Q: The target is the probable divalent-cation tolerance protein cutA homolog from Encephalitozoon.

Target sequence: MKRPFAVSVTYPTRESAEESSCELVRRRLAACCQISEITSIYFWKEAIVKETEYKLIAKTFSSLFAGIQEFVAGSHPYEVPEITGMEMHLASRQYLEWMNSCVDDTGQAPNTRQ

Starting nanobody, numbered sequentially: QVQLQESGGGLVQAGGSLRLSCAASGRSISTYIMGWYRQAPGKERELVATISILGYGHYADSVRGRFTIARDNAKNTVYLQMNSLNPEDTAVYYCNALKYARGPADYYQYWGQGTQVTVSS

Folding the sequences together gives this model.
């Protein structure tokens, strides 16, 4: 049985997160994408920087992670984007049924031609 | 390492159209955010349009509905279709390529040399 998964990807702009979210849903790689504005704090050029970023959370299944990873790697504005996956060990039955109805998890690579 | 060369500028009467091209070499533009900027004499360079990696266009308010940005990754070229031109569009137009490395503060840009657009009344 495929397992429910949340895939996290971080973007430099709200527009890039929204564009990828639309494509993931359109390609039926995710049931839903949620975007939040975040503050990232990290070292860069010997200083602590504070930058606004946008976190995309894709609600999907474990069988689709490889396809999502391939799509994001080929379309992301970052050379090395954050792409992480977390399994949902618990989720309500009706929510899982809805998620399953939204995706195409036959194992086929997404069709990139539109 | 990305080299950009604009073409297609020139003199046109108000109400006319021009199509600018930006040919890229050195690297594929397929993973770059591409854009057009312009600078009129005595003014600061301003954004005209950008096109995302996924092909979504974004426009300055002053050109929305008149200009269209497009990319052809197979030809490594970006276009700006300019319709309904007016004298306020007179400027040098610059092509821009933008790529982030590891975060929003870690980016690099490449610029072309520009092409002159002159709109006569």
């Amino acid at each position: 049985m495929k397992r429910p998964f949340a895939v996290s990807v971080t973007y430099p702009t709200r527009e890039s997160a929204e564009e990828s979210s639309c494509e993931l849903v359109r390609r039926r790689l995710a049931a839903c994408c949620q975007i939040s504005e975040i503050t990232s704090i990290y070292f860069w050029k010997e200083a602590i920087v504070k930058e606004t970023e946008y976190k995309l959370i894709a609600k999907t299944f474990s069988s689709l992670f490889a396809g999502i990873q391939e799509f994001v790697a080929g379309s992301h504005p970052y050379e090395v984007p954050e792409i992480t996956g977390m399994e949902m060990h618990l989720a309500s039955r009706q929510y899982l049924e809805w998620m399953n109805s939204c995706v195409d998890d036959t194992g086929q690579a997404p069709n990139t031609r539109q | 390492q990305v080299q950009l060369q604009e073409s297609g500028g020139g003199l046109v009467q108000a109400g006319g159209s021009l199509r600018l091209s930006c040919a890229a070499s050195g690297r594929s533009i397929s993973t770059y955010i591409m854009g057009w900027y312009r600078q009129a004499p005595g003014k600061e360079r301003e954004l005209v349009a950008t096109i995302s990696i996924l092909g979504y266009g974004h426009y300055a308010d002053s050109v929305r509905g008149r200009f269209t940005i497009a990319r052809d990754n197979a030809k490594n070229t970006v276009y700006l279709q300019m319709n309904s031109l007016n004298p306020e569009d007179t400027a040098v137009y610059y092509c821009n390529a933008l790529k982030y490395a590891r975060g929003p503060a870690d980016y690099y840009q490449y610029w072309g040399q520009g092409t002159q657009v002159t709109v006569s009344s």

A: All structures here are computed, and the effects on binding are estimates that no experiment has tested.

Q: What does Leu54Tyr/Pro104Ser/Tyr108Ser do to the nanobody?

A: In the starting design, our initial reference, CDR2's Leu54 lies against target Glu19, Glu23, Phe71 and Ser75. In CDR3, Pro104 meets target Glu51 and Glu53, and Tyr108 hydrogen-bonds to target Glu79. The mutant is expected to be a much weaker binder and is dropped. It cannot be placed reliably, and the three effects cannot be separated.

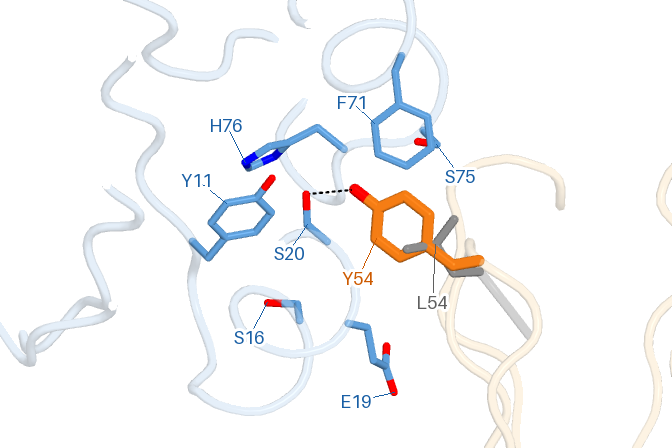
Leu54Tyr near target Glu19, Phe71 and Ser75, with the old side chain gray, the new one orange and target residues blue. Only one of the repeated predictions is pictured each time, with dashes for its possible hydrogen bonds; some don't hold up in repeat predictions, and the text doesn't count them.

Q: What about Thr31Arg in CDR1?

A: Thr31 only grazes target Gly74. The mutation is predicted to be neutral, so the reference stays. Arginine rests on Gly74 and hydrogen-bonds to the target backbone at Ala73 and His76, but these contacts bring no evident gain.

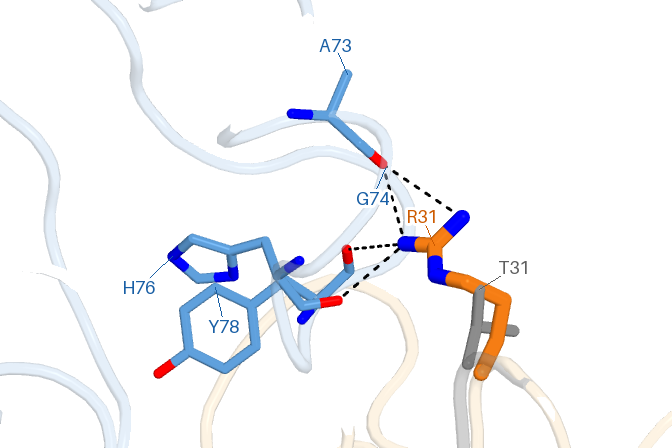
Thr31Arg beside target Ala73, Gly74 and His76.

Q: And Tyr100Leu in CDR3?

A: Tyr100 nestles against target Pro12, Pro77 and Tyr78, and its backbone pairs with that of target Glu79. Leucine is predicted to diminish binding sharply and is not kept. No reliable pose emerges; the flat aromatic ring may fit these target rings better than a branched chain does.

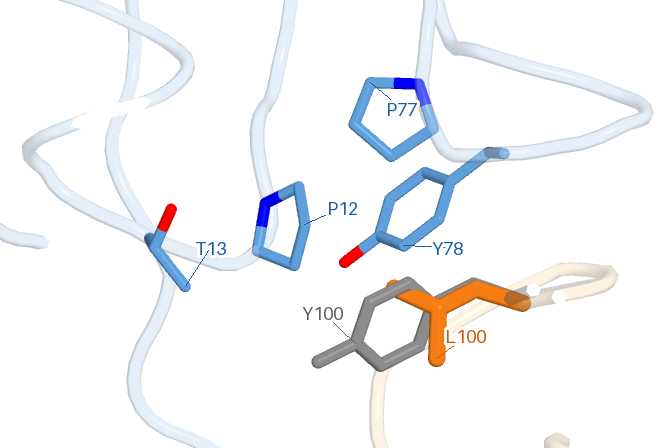
Tyr100Leu with target Pro12, Pro77 and Tyr78.

Q: How does Ile33Phe fare?

A: Ile33, in CDR1, lightly brushes target Pro77. The change is predicted to be strongly deleterious, so isoleucine remains. The mutant's placement is uncertain, though a bulky ring might lack room here.

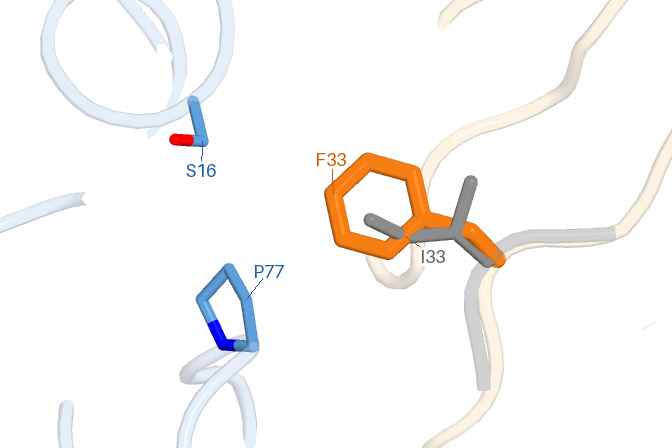
Ile33Phe near target Ser16 and Pro77.

Q: What happens with Thr31Arg/Gly103Phe/Pro104Val?

A: Thr31 skims target Gly74, Gly103 hardly reaches target Tyr42 and Tyr78, and Pro104 sits against target Glu51 and Glu53. The combination is predicted to boost binding and becomes the reference.

Phe103 now lies against the target's strand residues Tyr42 and Trp44. Val104 keeps proline's contacts, adds target Pro12, and forms backbone hydrogen bonds to target Glu53 and Tyr78. Arg31 again bonds to the target backbone. Elsewhere, binder Lys99 gains a salt bridge to target Glu79, Arg102 reaches target Val80, and Ala105 bonds to target Tyr42. Since Thr31Arg alone appears neutral, the CDR3 pair probably supplies the gain: phenylalanine covers aromatic surface, and valine offers a backbone NH that proline lacks.

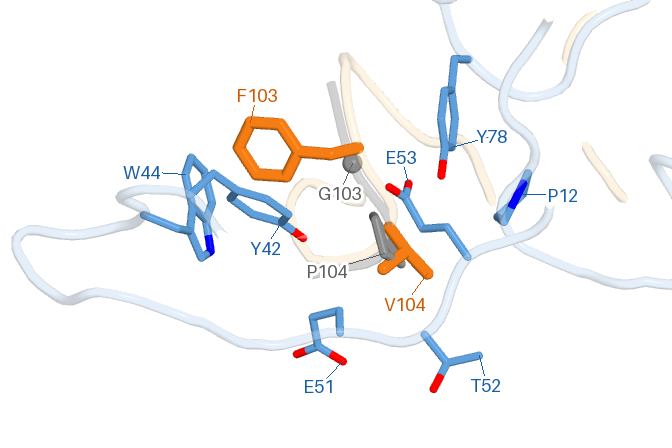
Gly103Phe/Pro104Val among target Pro12, Tyr42, Trp44, Glu51, Glu53 and Tyr78.

Q: From that reference, what does Lys99Tyr do?

A: Lys99 lies along target Glu79 and forms a salt bridge with it. Binding is expected to stay about the same, and lysine is retained. Tyrosine still touches Glu79, but the charge pairing goes, as does a backbone bond between binder Tyr100 and target Pro77. Neither seems essential.

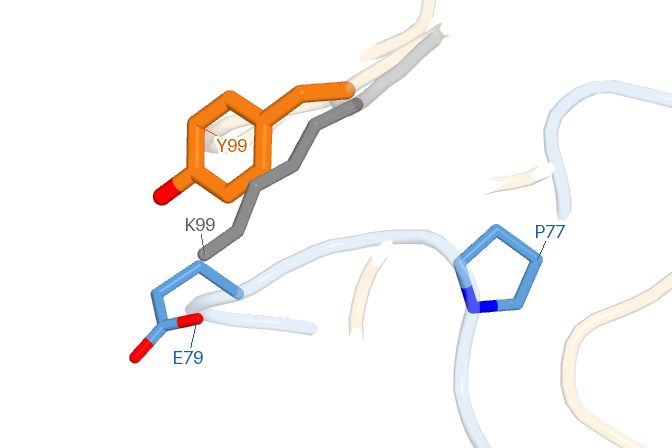
Lys99Tyr beside target Pro77 and Glu79.

Q: What about Ile53Pro/Tyr56Phe in CDR2?

A: Ile53 contacts target Ser75, while Tyr56 leans on target Glu19 and hydrogen-bonds to Glu23. This mutant is expected to be a far weaker binder and is set aside. Without a dependable pose, contacts cannot explain the result, and neither mutation can be singled out.

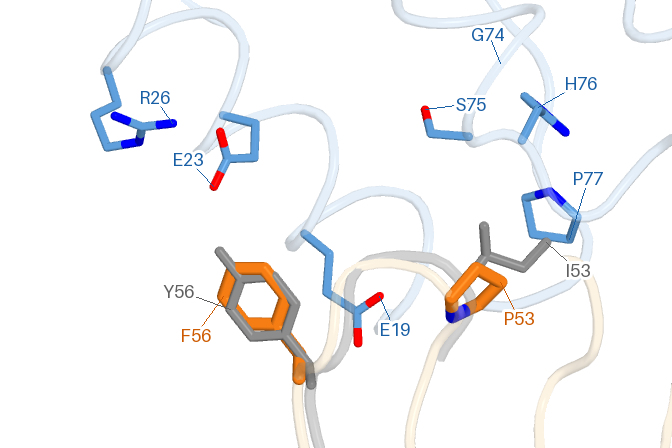
Ile53Pro/Tyr56Phe with target Glu19, Glu23, Ser75 and Pro77.

Q: And Tyr100Leu/Arg102Lys?

A: Tyr100 sits against target Pro12, Pro77 and Tyr78, with backbone bonds to Pro77 and Glu79; binder Arg102 touches target Val80. The pair is predicted to diminish binding greatly, leaving the reference unchanged. Its pose is unresolved. Tyr100Leu could account for the loss, given its earlier result, so little can be said about Arg102Lys.

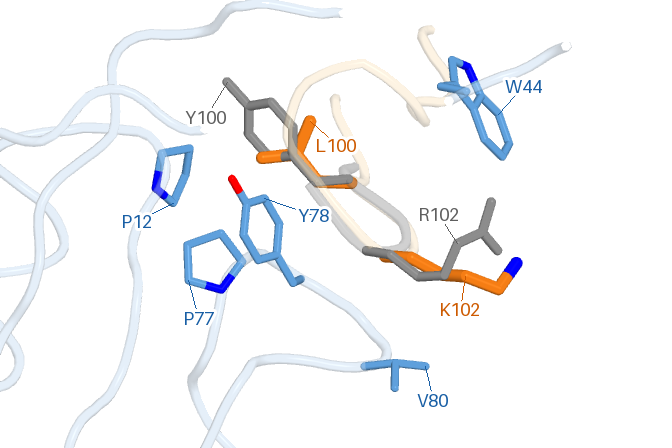
Tyr100Leu/Arg102Lys near target Pro12, Pro77, Tyr78 and Val80.

Q: How does Lys99Arg/Arg102Phe/Val104Leu compare?

A: Lys99 pairs with target Glu79, and Arg102 meets target Val80. Val104 contacts target Pro12, Glu51 and Glu53, its backbone bonding to Glu53 and Tyr78. The set is predicted to be deleterious and is not adopted. The salt bridge and packing persist, but Leu104 lacks the bond to target Glu53, and binder Arg31 loses its bond to target His76. Larger side chains may shift the loop, though which one matters is unclear.

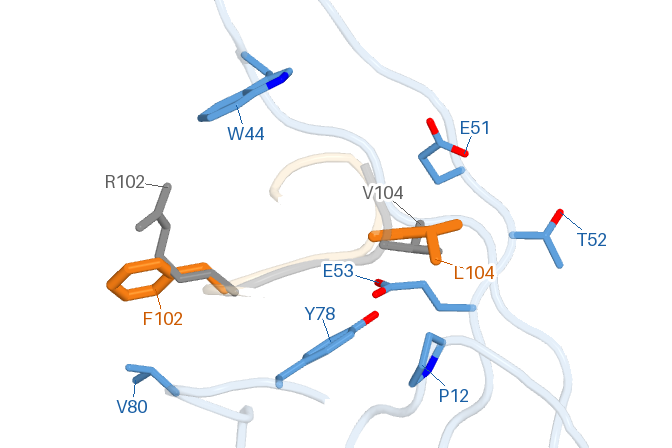
Arg102Phe/Val104Leu with target Pro12, Glu51, Glu53, Tyr78 and Val80.

Q: What does Ser52Ala do?

A: Ser52, in CDR2, hydrogen-bonds to Glu19 on a target helix. Alanine is predicted to be beneficial and is carried forward. It fits against target Glu15 and Glu19, the backbones of binder Ile53 and Leu54 now bond to Glu19, and Ile53 reaches target Pro77. Binder Tyr56 and His58 lose bonds to target Glu23 and Glu19, respectively. Removing the hydroxyl plausibly lets the loop's backbone NH groups gather around the Glu19 carboxylate.

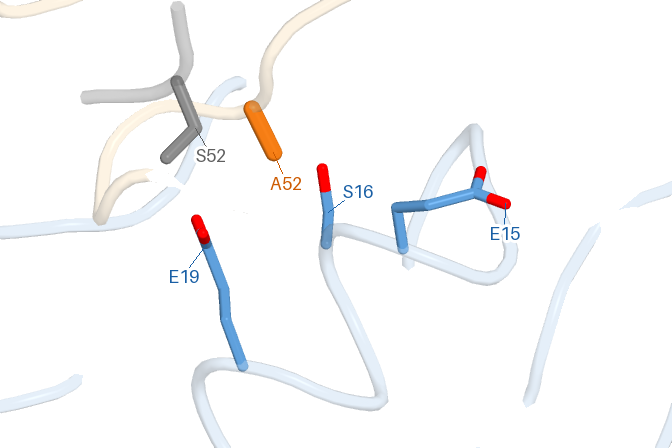
Ser52Ala beside target Glu15, Ser16 and Glu19.

Q: And Tyr56Phe by itself?

A: Tyr56 now rests on target Glu18, Glu19 and Cys22, with a backbone bond to Glu19. The mutant is expected to be a stronger binder and takes over as the reference. Phenylalanine keeps those contacts and adds target Glu15. With the bond to target Glu23 already gone, the hydroxyl may only have hindered the ring's fit against the helix.

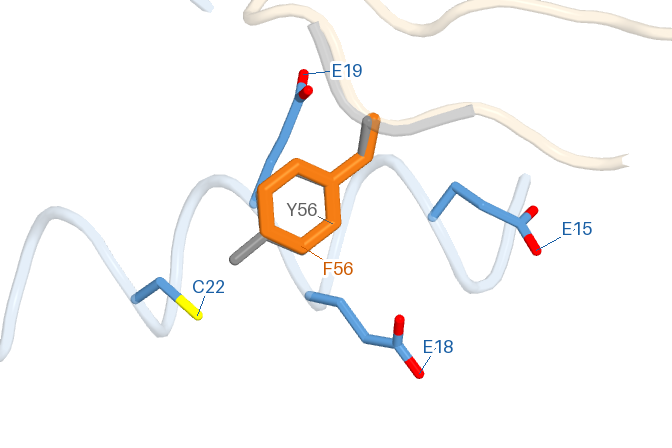
Tyr56Phe against target Glu15, Glu18, Glu19 and Cys22.

Q: What about Ile53Asn?

A: Ile53 touches target Ser75 and Pro77, and its backbone bonds to Glu19. Asparagine is predicted to diminish binding and is discarded. It preserves the Glu19 and Pro77 contacts but trades packing against Ser75 for a hydrogen bond to that residue's backbone. That bond may not repay the cost of stripping water from the amide.

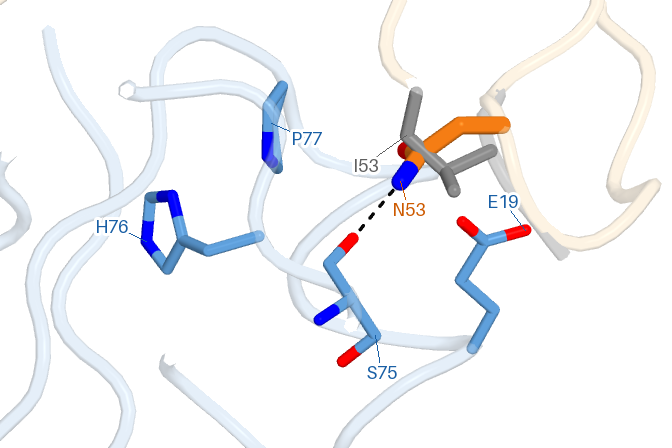
Ile53Asn near target Glu19, Ser75 and Pro77.

Q: How does Tyr100Pro fare?

A: Tyr100 still lies against target Pro12, Pro77 and Tyr78 and pairs with the Glu79 backbone. Proline is predicted to be highly deleterious, so tyrosine stays. It touches the same three residues but has no NH to donate, and the backbone bond disappears. Binder Ala101 also loses its backbone bonds to target Glu79 and Val80, and binder Lys99 its salt bridge. A new salt bridge from binder Asp106 to target Lys45 apparently cannot offset this disruption.

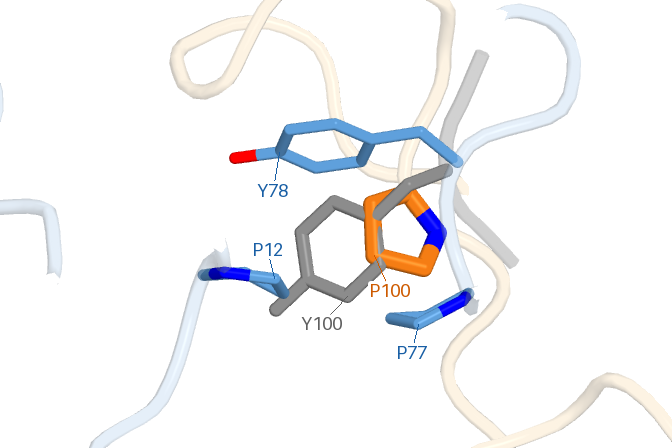
Tyr100Pro with target Pro12, Pro77 and Tyr78.

Q: What happens with Arg31Ser?

A: Arg31 hydrogen-bonds to the target backbone at Ala73 and His76. The predicted effect is neutral, and arginine remains. Serine gives up both bonds and only grazes target Pro77. Binder Lys99 loses its salt bridge, while Ile53 gains contact with target His76 and Tyr100 a backbone bond to target Pro77. Position 31 again appears tolerant.

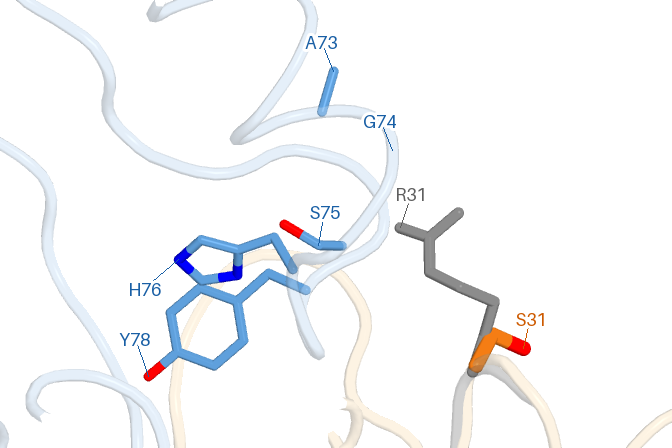
Arg31Ser beside target Ala73, Gly74 and His76.

Q: And Ala105Ser in CDR3?

A: Ala105 contacts target Tyr42, Trp44 and Glu51, with backbone bonds to the first two. The mutant is expected to bind about equally well, so the reference holds. Serine keeps the aromatic contacts and adds hydrogen bonds to Tyr42 and Glu51, which may merely replace bonds to water.

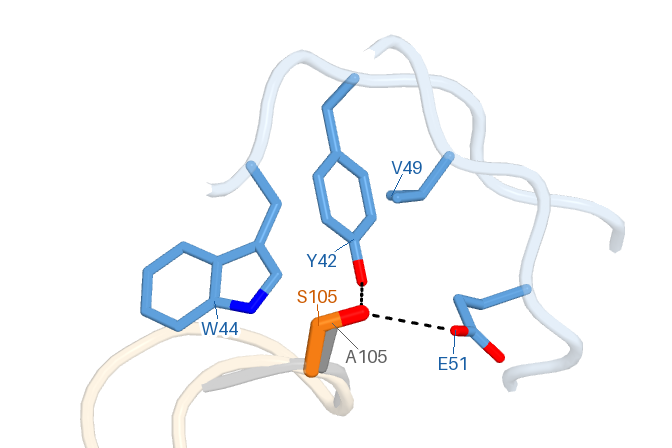
Ala105Ser among target Tyr42, Trp44 and Glu51.

Q: What does Leu54Asn do?

A: Leu54 lies against target Glu19, Phe71 and Ser75, its backbone bonding to Glu19. Binding is predicted to diminish steeply, and leucine is kept. The mutant has no trustworthy pose, but asparagine is close to leucine in size, suggesting that polarity suits this spot poorly.

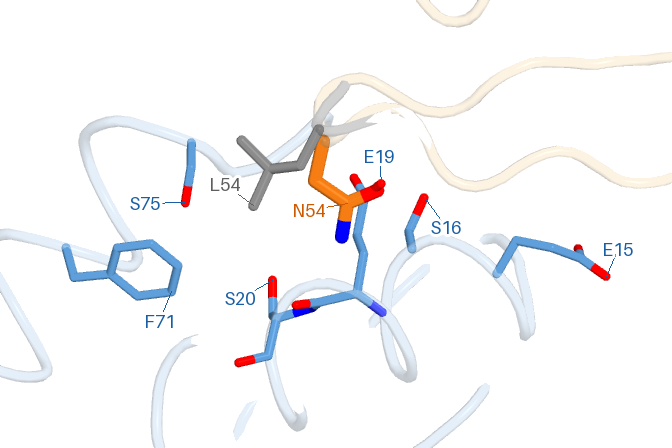
Leu54Asn overlaid on the reference pose, near target Glu19, Phe71 and Ser75.

Q: What about Ile53Pro/Ala101Leu?

A: Ile53 contacts target Ser75 and Pro77 and bonds to Glu19, while binder Ala101 pairs with the target backbone at Glu79 and Val80. Together the mutations are predicted to boost binding, and both enter the reference. Pro53 retains only the Pro77 contact, Leu101 keeps the backbone pairing, and binder Arg31 gains contact with target Ser75. These contacts do not readily explain the gain, and neither mutation is isolated. Proline also appears in the unfavorable Ile53Pro/Tyr56Phe mutant, so its effect may depend on neighbors such as binder residue 52.

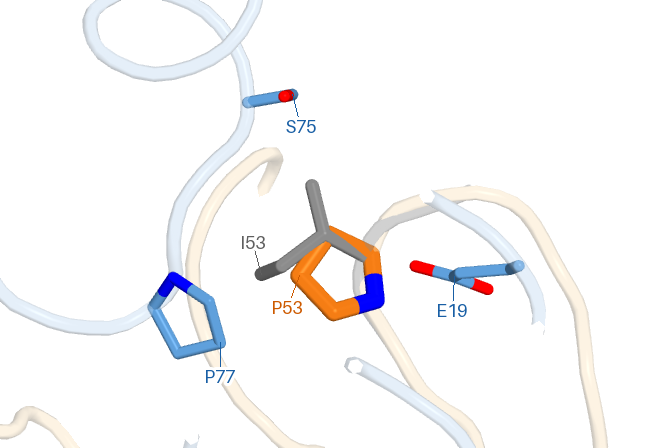
Ile53Pro near target Glu19, Ser75 and Pro77.

Q: And Ala52Lys?

A: Ala52 is tucked against target Glu15, Ser16 and Glu19. Lysine is predicted to be severely deleterious and is rejected. No convincing pose results. Despite the nearby negative charges, there is probably too little room for so long a side chain.

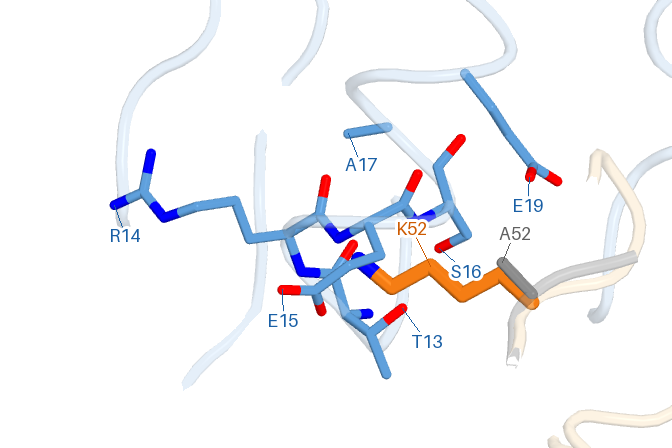
Ala52Lys overlaid on the reference pose, beside target Glu15, Ser16 and Glu19.

Q: Which design is best overall?

A: The one carrying Thr31Arg/Ser52Ala/Ile53Pro/Tyr56Phe/Ala101Leu/Gly103Phe/Pro104Val. It is expected to be a much stronger binder than the starting design, and its interface is modeled with confidence.

Its sequence: QVQLQESGGGLVQAGGSLRLSCAASGRSISRYIMGWYRQAPGKERELVATIAPLGFGHYADSVRGRFTIARDNAKNTVYLQMNSLNPEDTAVYYCNALKYLRFVADYYQYWGQGTQVTVSS

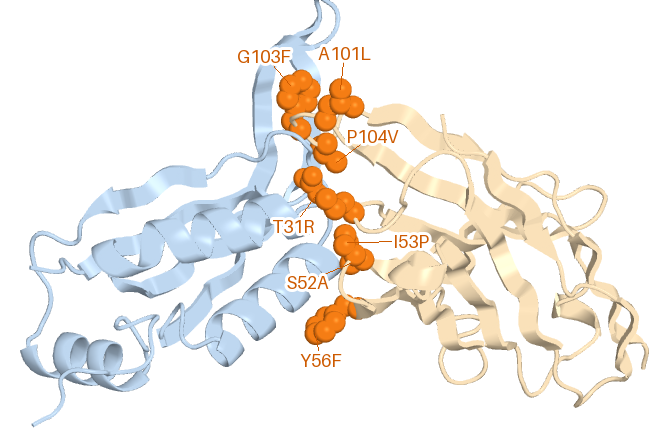
The whole final complex, with the target pale blue, the binder pale orange and side chains that differ from the start as orange spheres.

Q: What does this target want from a binder?

A: In CDR3, the predictions favor tyrosine at 100 against target Pro12, Pro77 and Tyr78, with binder residues 100 and 101 free to pair with the target backbone at Glu79 and Val80. They also favor Phe103 and Val104 together, placing a ring on target Tyr42 and Trp44 and backbone bonds on target Glu53 and Tyr78.

In CDR2, they favor nonpolar side chains on a backbone that bonds to target Glu19: small alanine at 52, leucine at 54 beside target Phe71, and phenylalanine at 56 along the helix. Proline at 53 is supported only alongside Leu101 in the later background.

They disfavor bulk at binder positions 33 and 52, asparagine at 53 or 54, and leucine or proline at 100. Positions 31, 99 and 105 tolerate the substitutions tried, and extra side-chain hydrogen bonds or salt bridges there bring little predicted benefit.